A loop methionine lay at the center of the modelled binding site on this target, a DUF2188 domain-containing protein from Kitasatospora. The binder was a 124-residue nanobody. All structures and outcomes were computed, and none was measured experimentally.

Target: MSDSEHAEHATGYYYVDTLRTLQDNTPIWGVRRPDGSWRMEMGTAEMHVRRDHAERSAGQLNQINNLTPPQV

Starting nanobody: QVQLVESGGGLVQAGGSLKVSCAASGRTSGIQLTAWFRQAPGKEREFVSGITSTGSIDYADSVKGRFTISRDNTKNTVSLQMDSLKPEDTAVYYCAALTLVRDPGGKEETADYWGQGTQVTVSS

Structure prediction before any mutation:
Amino acid sequence: MSDSEHAEHATGYYYVDTLRTLQDNTPIWGVRRPDGSWRMEMGTAEMHVRRDHAERSAGQLNQINNLTPPQV
Amino acid sequence: QVQLVESGGGLVQAGGSLKVSCAASGRTSGIQLTAWFRQAPGKEREFVSGITSTGSIDYADSVKGRFTISRDNTKNTVSLQMDSLKPEDTAVYYCAALTLVRDPGGKEETADYWGQGTQVTVSS
């Protein structure tokens, strides 16, 4: 992804976004970092088929980093 | 560039067990996620279980505790052990693999590949 593409997604907190859509339209969820880039695990983007698990990951990362997203 | 073949489906009585397997061939080193989906007649395809290249495992709530996903890297095979089967588990089971293809210029591209499906039928 380009630097300008990441910057357009910058929010200052971690959040869930669509990493990839499979051929059958199944979304694969990733976690965006505060700067808009994808959170990575050992060189691979963090990915979840279940959105609720991605949301849990983003929430935990915000708590660990003392970040408060605008939604409750 | 990746071919997936499912096997192991069949007819089983409720309470029984089956193991379905997904054998990958081709450029398998780039696989980042292998996942099982299922689709019953007249229903949307639904996620069953997945395993990432880093070893993270997940299950749909409806199968958690009954199904176990595993990977054998020497055979490039991902399997789903299905125990305590119920009639509502009847479906065609598909495996899918998501690969990452990187351009030397830093661009990331992905591709997904799907098997043909294997029928699992659970009778009462």

Residues are numbered sequentially along each chain, without an antibody numbering scheme. Every swap was made in the binder, starting from the best design so far (the baseline).

The Q32L mutant, compared with the starting design, was predicted to bind more tightly. In CDR1, glutamine had rested against target T44 and M47, whereas leucine touched only M47. A nonpolar side chain probably suited the methionine better than an amide did. Q32L entered the baseline.

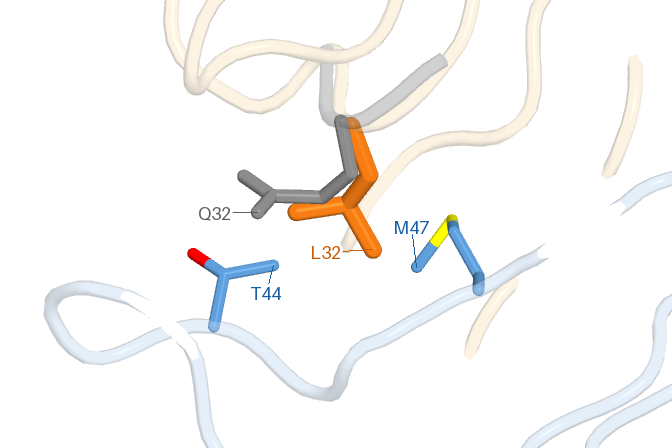
Q32L beside target T44 and M47, with the old side chain in gray, the new one in orange and target residues in blue. Only one of the repeated predictions is pictured each time, with dashes for its possible hydrogen bonds; the description keeps to bonds found in a majority of the models.

For T110D, in CDR3, the predicted effect was to hurt binding. Threonine had hydrogen-bonded to target R20, including through the backbone. Aspartate lay against the arginine but formed neither these bonds nor a salt bridge, so its charge may have gone uncompensated. The swap was dropped.

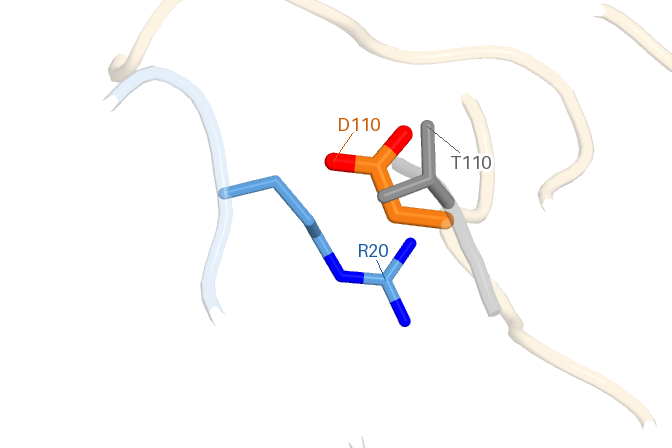
T110D beside target R20.

The predicted result for T54M/L98W was much worse binding. Binder T54 in CDR2 had contacted target M42, and L98 in CDR3 had sat against target R20 and M47. The mutant could not be placed reliably. Tryptophan may have been too bulky, but the swaps were not separated, and neither was kept.

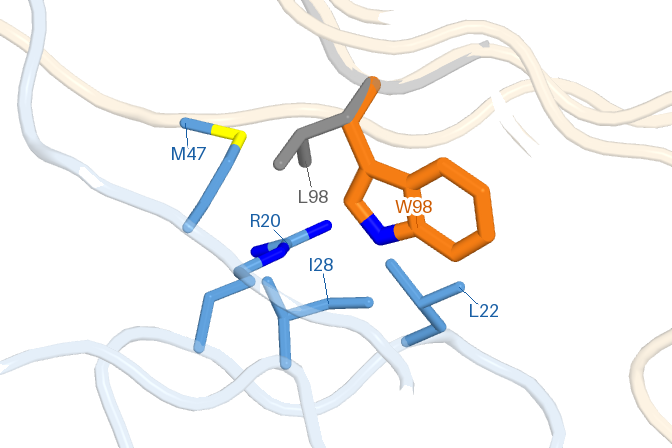
L98W overlaid on the earlier design's pose, near target R20, L22, I28 and M47.

The binder bearing L33W/S53Q/D112G fell far below the baseline in predicted binding and had no dependable pose. Binder L33 had leaned on target M47, while S53 only grazed target T44. Binder D112 had formed a salt bridge with target R20 and hydrogen bonds with Q23. Losing that carboxylate or crowding the methionine could each have contributed. All three swaps were discarded.

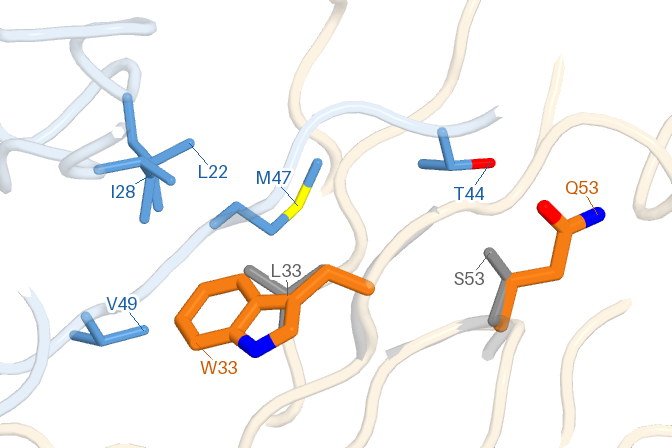
L33W/S53Q overlaid on the earlier design's pose, near target L22, I28, T44, M47 and V49.

Against the baseline, L32M/T54Y/T110W was predicted to bind better. Methionine at 32 reached target T44 as well as M47. Where threonine had met only target M42, tyrosine at 54 spread over E41, M42 and T44 and hydrogen-bonded to the M47 backbone. Tryptophan at 110 traded hydrogen bonds to target R20 for packing against L19 and R20. Broader coverage of the methionine-bearing loop was a plausible cause, although no single swap could be credited. All three were carried forward.

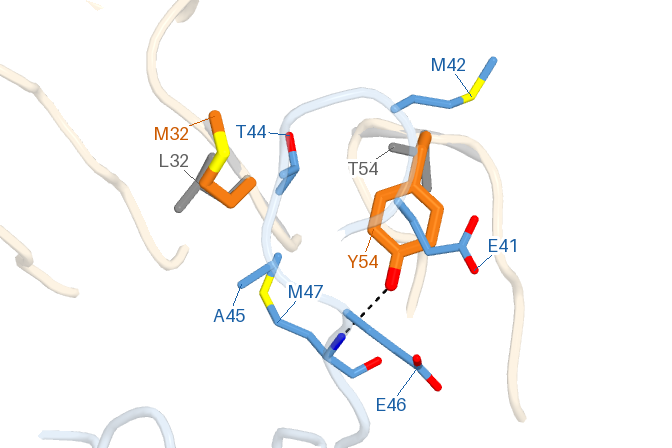
T54Y and L32M beside target E41, M42, T44 and M47.

The L33P/S53R/Y54F mutant was expected to bind far more weakly than this baseline. No trustworthy pose emerged. Proline could have distorted CDR1 beside target M47, arginine added bulk near target T44, and phenylalanine lacked the tyrosine hydroxyl. These effects could not be told apart, and the set was rejected.

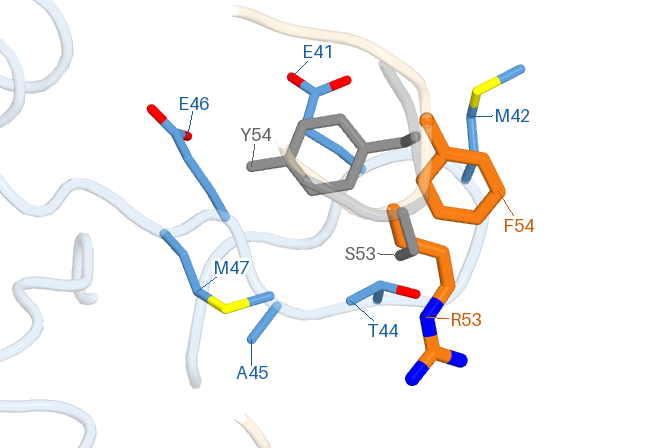
Y54F and S53R overlaid on the earlier design's pose, near target E41, M42, T44 and M47.

As for Y54K, it reduced predicted binding. Lysine retained contact with target M42 but lost E41, T44 and the bond to the M47 backbone, and it formed no salt bridge with the nearby glutamate. A flexible chain was apparently a poor substitute for a broad ring, so tyrosine stayed.

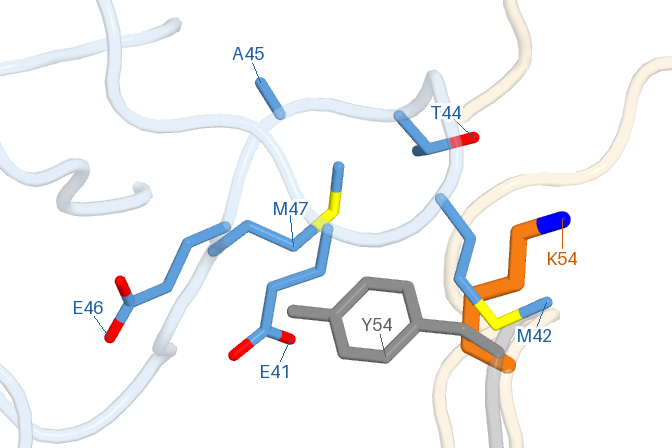
Y54K beside target E41, M42, T44 and M47.

In brief, Y54H/Y59Q was predicted to bind less well. Histidine hydrogen-bonded to target E41 and touched M42, but no longer engaged T44 or the M47 backbone. Glutamine at 59, also in CDR2, preserved the backbone hydrogen bond to target R50. The contacts pointed to position 54, though Y59Q was not tested alone. Neither swap was retained.

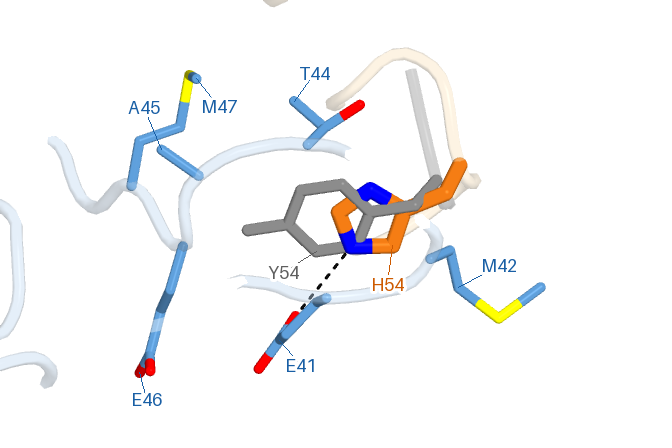
Y54H beside target E41, M42, T44 and M47.

The binder carrying L98P underperformed the baseline by a wide predicted margin. Leucine had packed against target R20 and I28, whereas proline scarcely reached them. The pose shifted, and despite some new contacts, framework R45 lost its salt bridge to target D24 and framework F37 left target T26. Leucine, which was kept, probably filled a space that proline could not, and proline may also have strained CDR3.

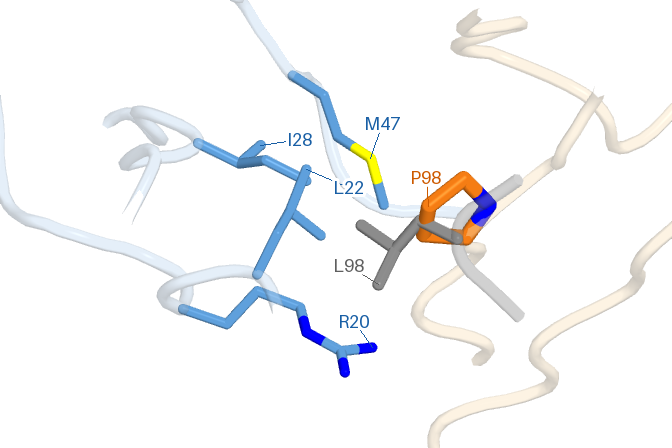
L98P near target R20, L22, I28 and M47.

Relative to the baseline, W110T was predicted to bind about equally well. Threonine gave up the packing on target L19 and R20 but restored hydrogen bonds to R20. Binder D112 also regained its salt bridge to that arginine, and L98 its contact with target M47. The two neutral side chains seemed interchangeable, suggesting that the earlier triple swap owed its gain to position 32, 54 or both. Tryptophan remained in the baseline.

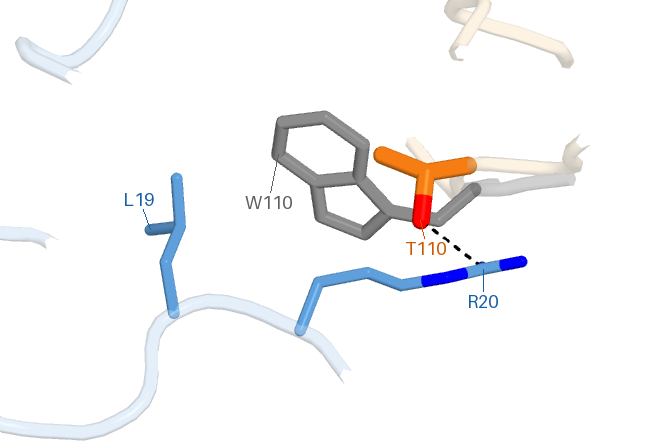
W110T beside target L19 and R20.

The L33F/T52I/D112L mutant was computed to bind much more weakly than the baseline, and its position on the target was uncertain. It enlarged binder L33 and CDR2 residue T52, both adjacent to target M47, and removed the aspartate that had hydrogen-bonded to target Q23. Crowding, lost polar contacts or both may have been responsible. None of the swaps was adopted.

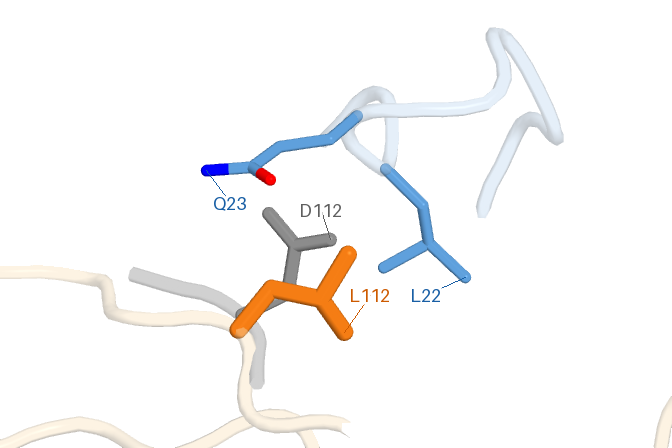
D112L beside target L22 and Q23.

With D58E/D112L, predicted binding suffered greatly. In CDR2, aspartate at 58 had engaged only target H53. Glutamate kept that hydrogen bond, lay along H48, V49 and R50, and bonded to the backbone of the latter two. Leucine at 112 still touched target L22 and Q23 but lost the hydrogen bonds to Q23, while framework W114 came away from target L22 and D24. These losses made D112L the likelier cause. The pair was set aside.

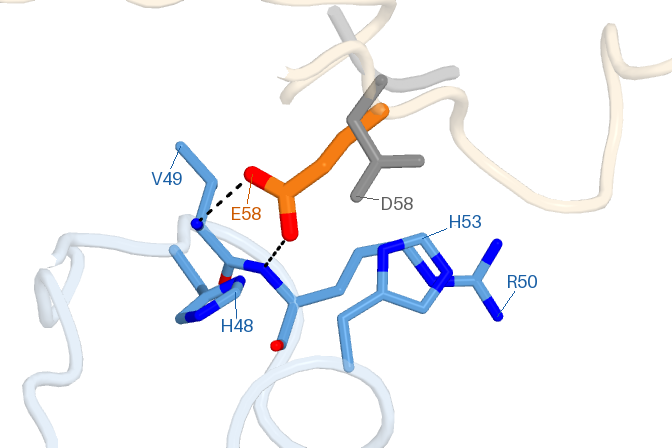
D58E beside target H48, V49, R50 and H53.

The verdict on S53R was essentially no change in predicted binding. Like serine, arginine only brushed target T44, so this position appeared peripheral. That result shifted suspicion for the L33P/S53R/Y54F loss toward its other swaps. Serine was retained.

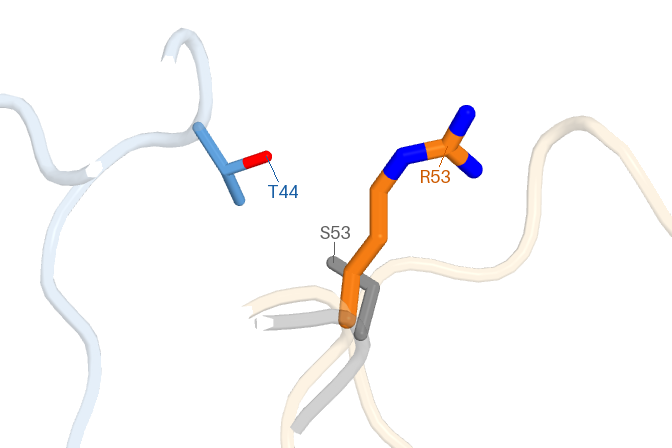
S53R near target T44.

The binder with D58E/W110T outperformed the baseline in predicted binding. Glutamate again bonded to target H53 and the backbone of V49 and R50, and it packed against H48. Threonine hydrogen-bonded to target R20, and the salt bridge from binder D112 returned. Because W110T alone had been neutral, the gain probably came from glutamate, whose extra methylene could carry the carboxylate to the target backbone. This further implicated D112L in the earlier pair. Both swaps joined the baseline.

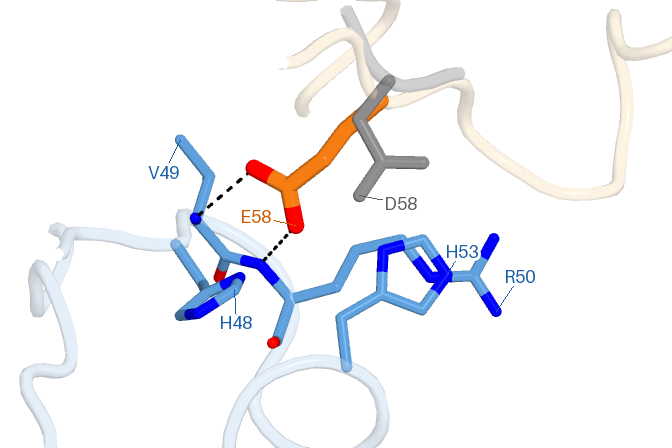
D58E beside target H48, V49, R50 and H53.

Versus that baseline, S53M/Y54Q/D112P was expected to bind far worse. Methionine at 53 gained contact with target T44. Glutamine at 54 touched target M42 and bonded to the E41 backbone but lost T44 and M47. Proline at 112 forfeited both the salt bridge to target R20 and the hydrogen bonds to Q23. Either loss could have mattered, and the mutant was discarded.

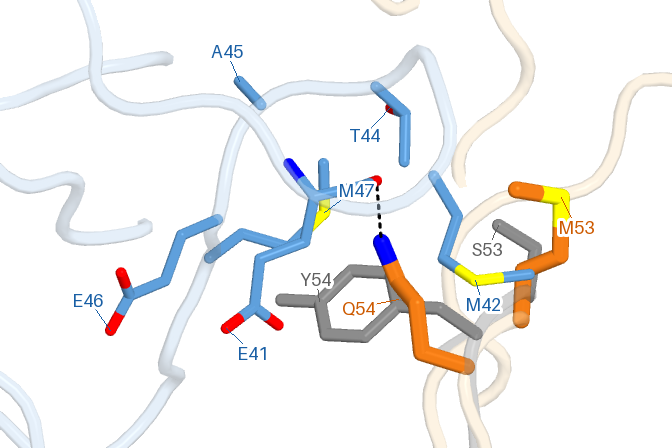
Y54Q and S53M beside target E41, M42, T44 and M47.

The T52F mutant was predicted to be a weaker binder than the baseline. Threonine had only skimmed target M47, whereas phenylalanine pressed against M47 and H48. Binder L33 and L98 both lost contact with the methionine, suggesting that the ring displaced existing packing. The swap was not kept.

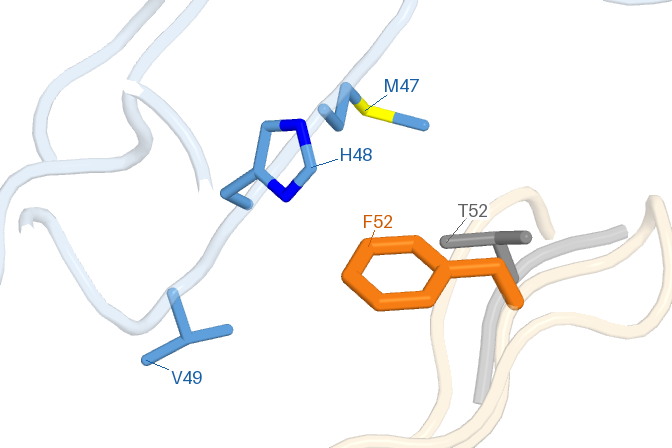
T52F beside target M47, H48 and V49.

For T52L, the predicted effect on binding was unfavorable. Leucine also made fuller contact with target M47, but no losses appeared elsewhere, so the contacts did not explain the result. Together with T52F, it suggested a preference for a small or polar side chain here. Threonine stayed.

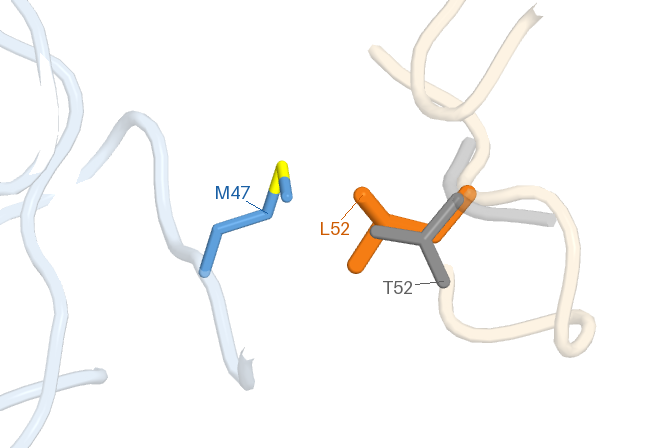
T52L beside target M47.

The best design overall was the baseline reached with D58E/W110T. It differed from the start by Q32M/T54Y/D58E, had a confidently modelled interface and was predicted to bind far better.

Final nanobody: QVQLVESGGGLVQAGGSLKVSCAASGRTSGIMLTAWFRQAPGKEREFVSGITSYGSIEYADSVKGRFTISRDNTKNTVSLQMDSLKPEDTAVYYCAALTLVRDPGGKEETADYWGQGTQVTVSS

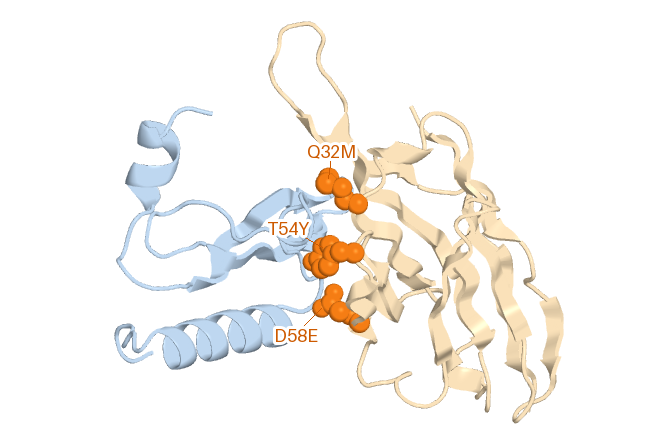
The final complex, with the target in pale blue, the binder in pale orange and side chains that differ from the start as orange spheres.

Overall, the predictions favored moderately sized nonpolar side chains around target M47: methionine at binder position 32 and leucine at 33 and 98. They favored tyrosine at 54 to cover target E41, M42 and T44, and glutamate at 58 to reach target H53 and the V49 and R50 backbone. Aspartate at 112 suited target R20 and Q23, and every mutant replacing it fared far worse, although each carried other swaps, as did those replacing L33. Framework F37, F47, D61 and W114 supplied further contacts but were never varied. Position 53 tolerated arginine, and 110 accepted threonine or tryptophan. The predictions argued against aspartate at 110, proline at 98, lysine at 54 and large hydrophobic residues at 52.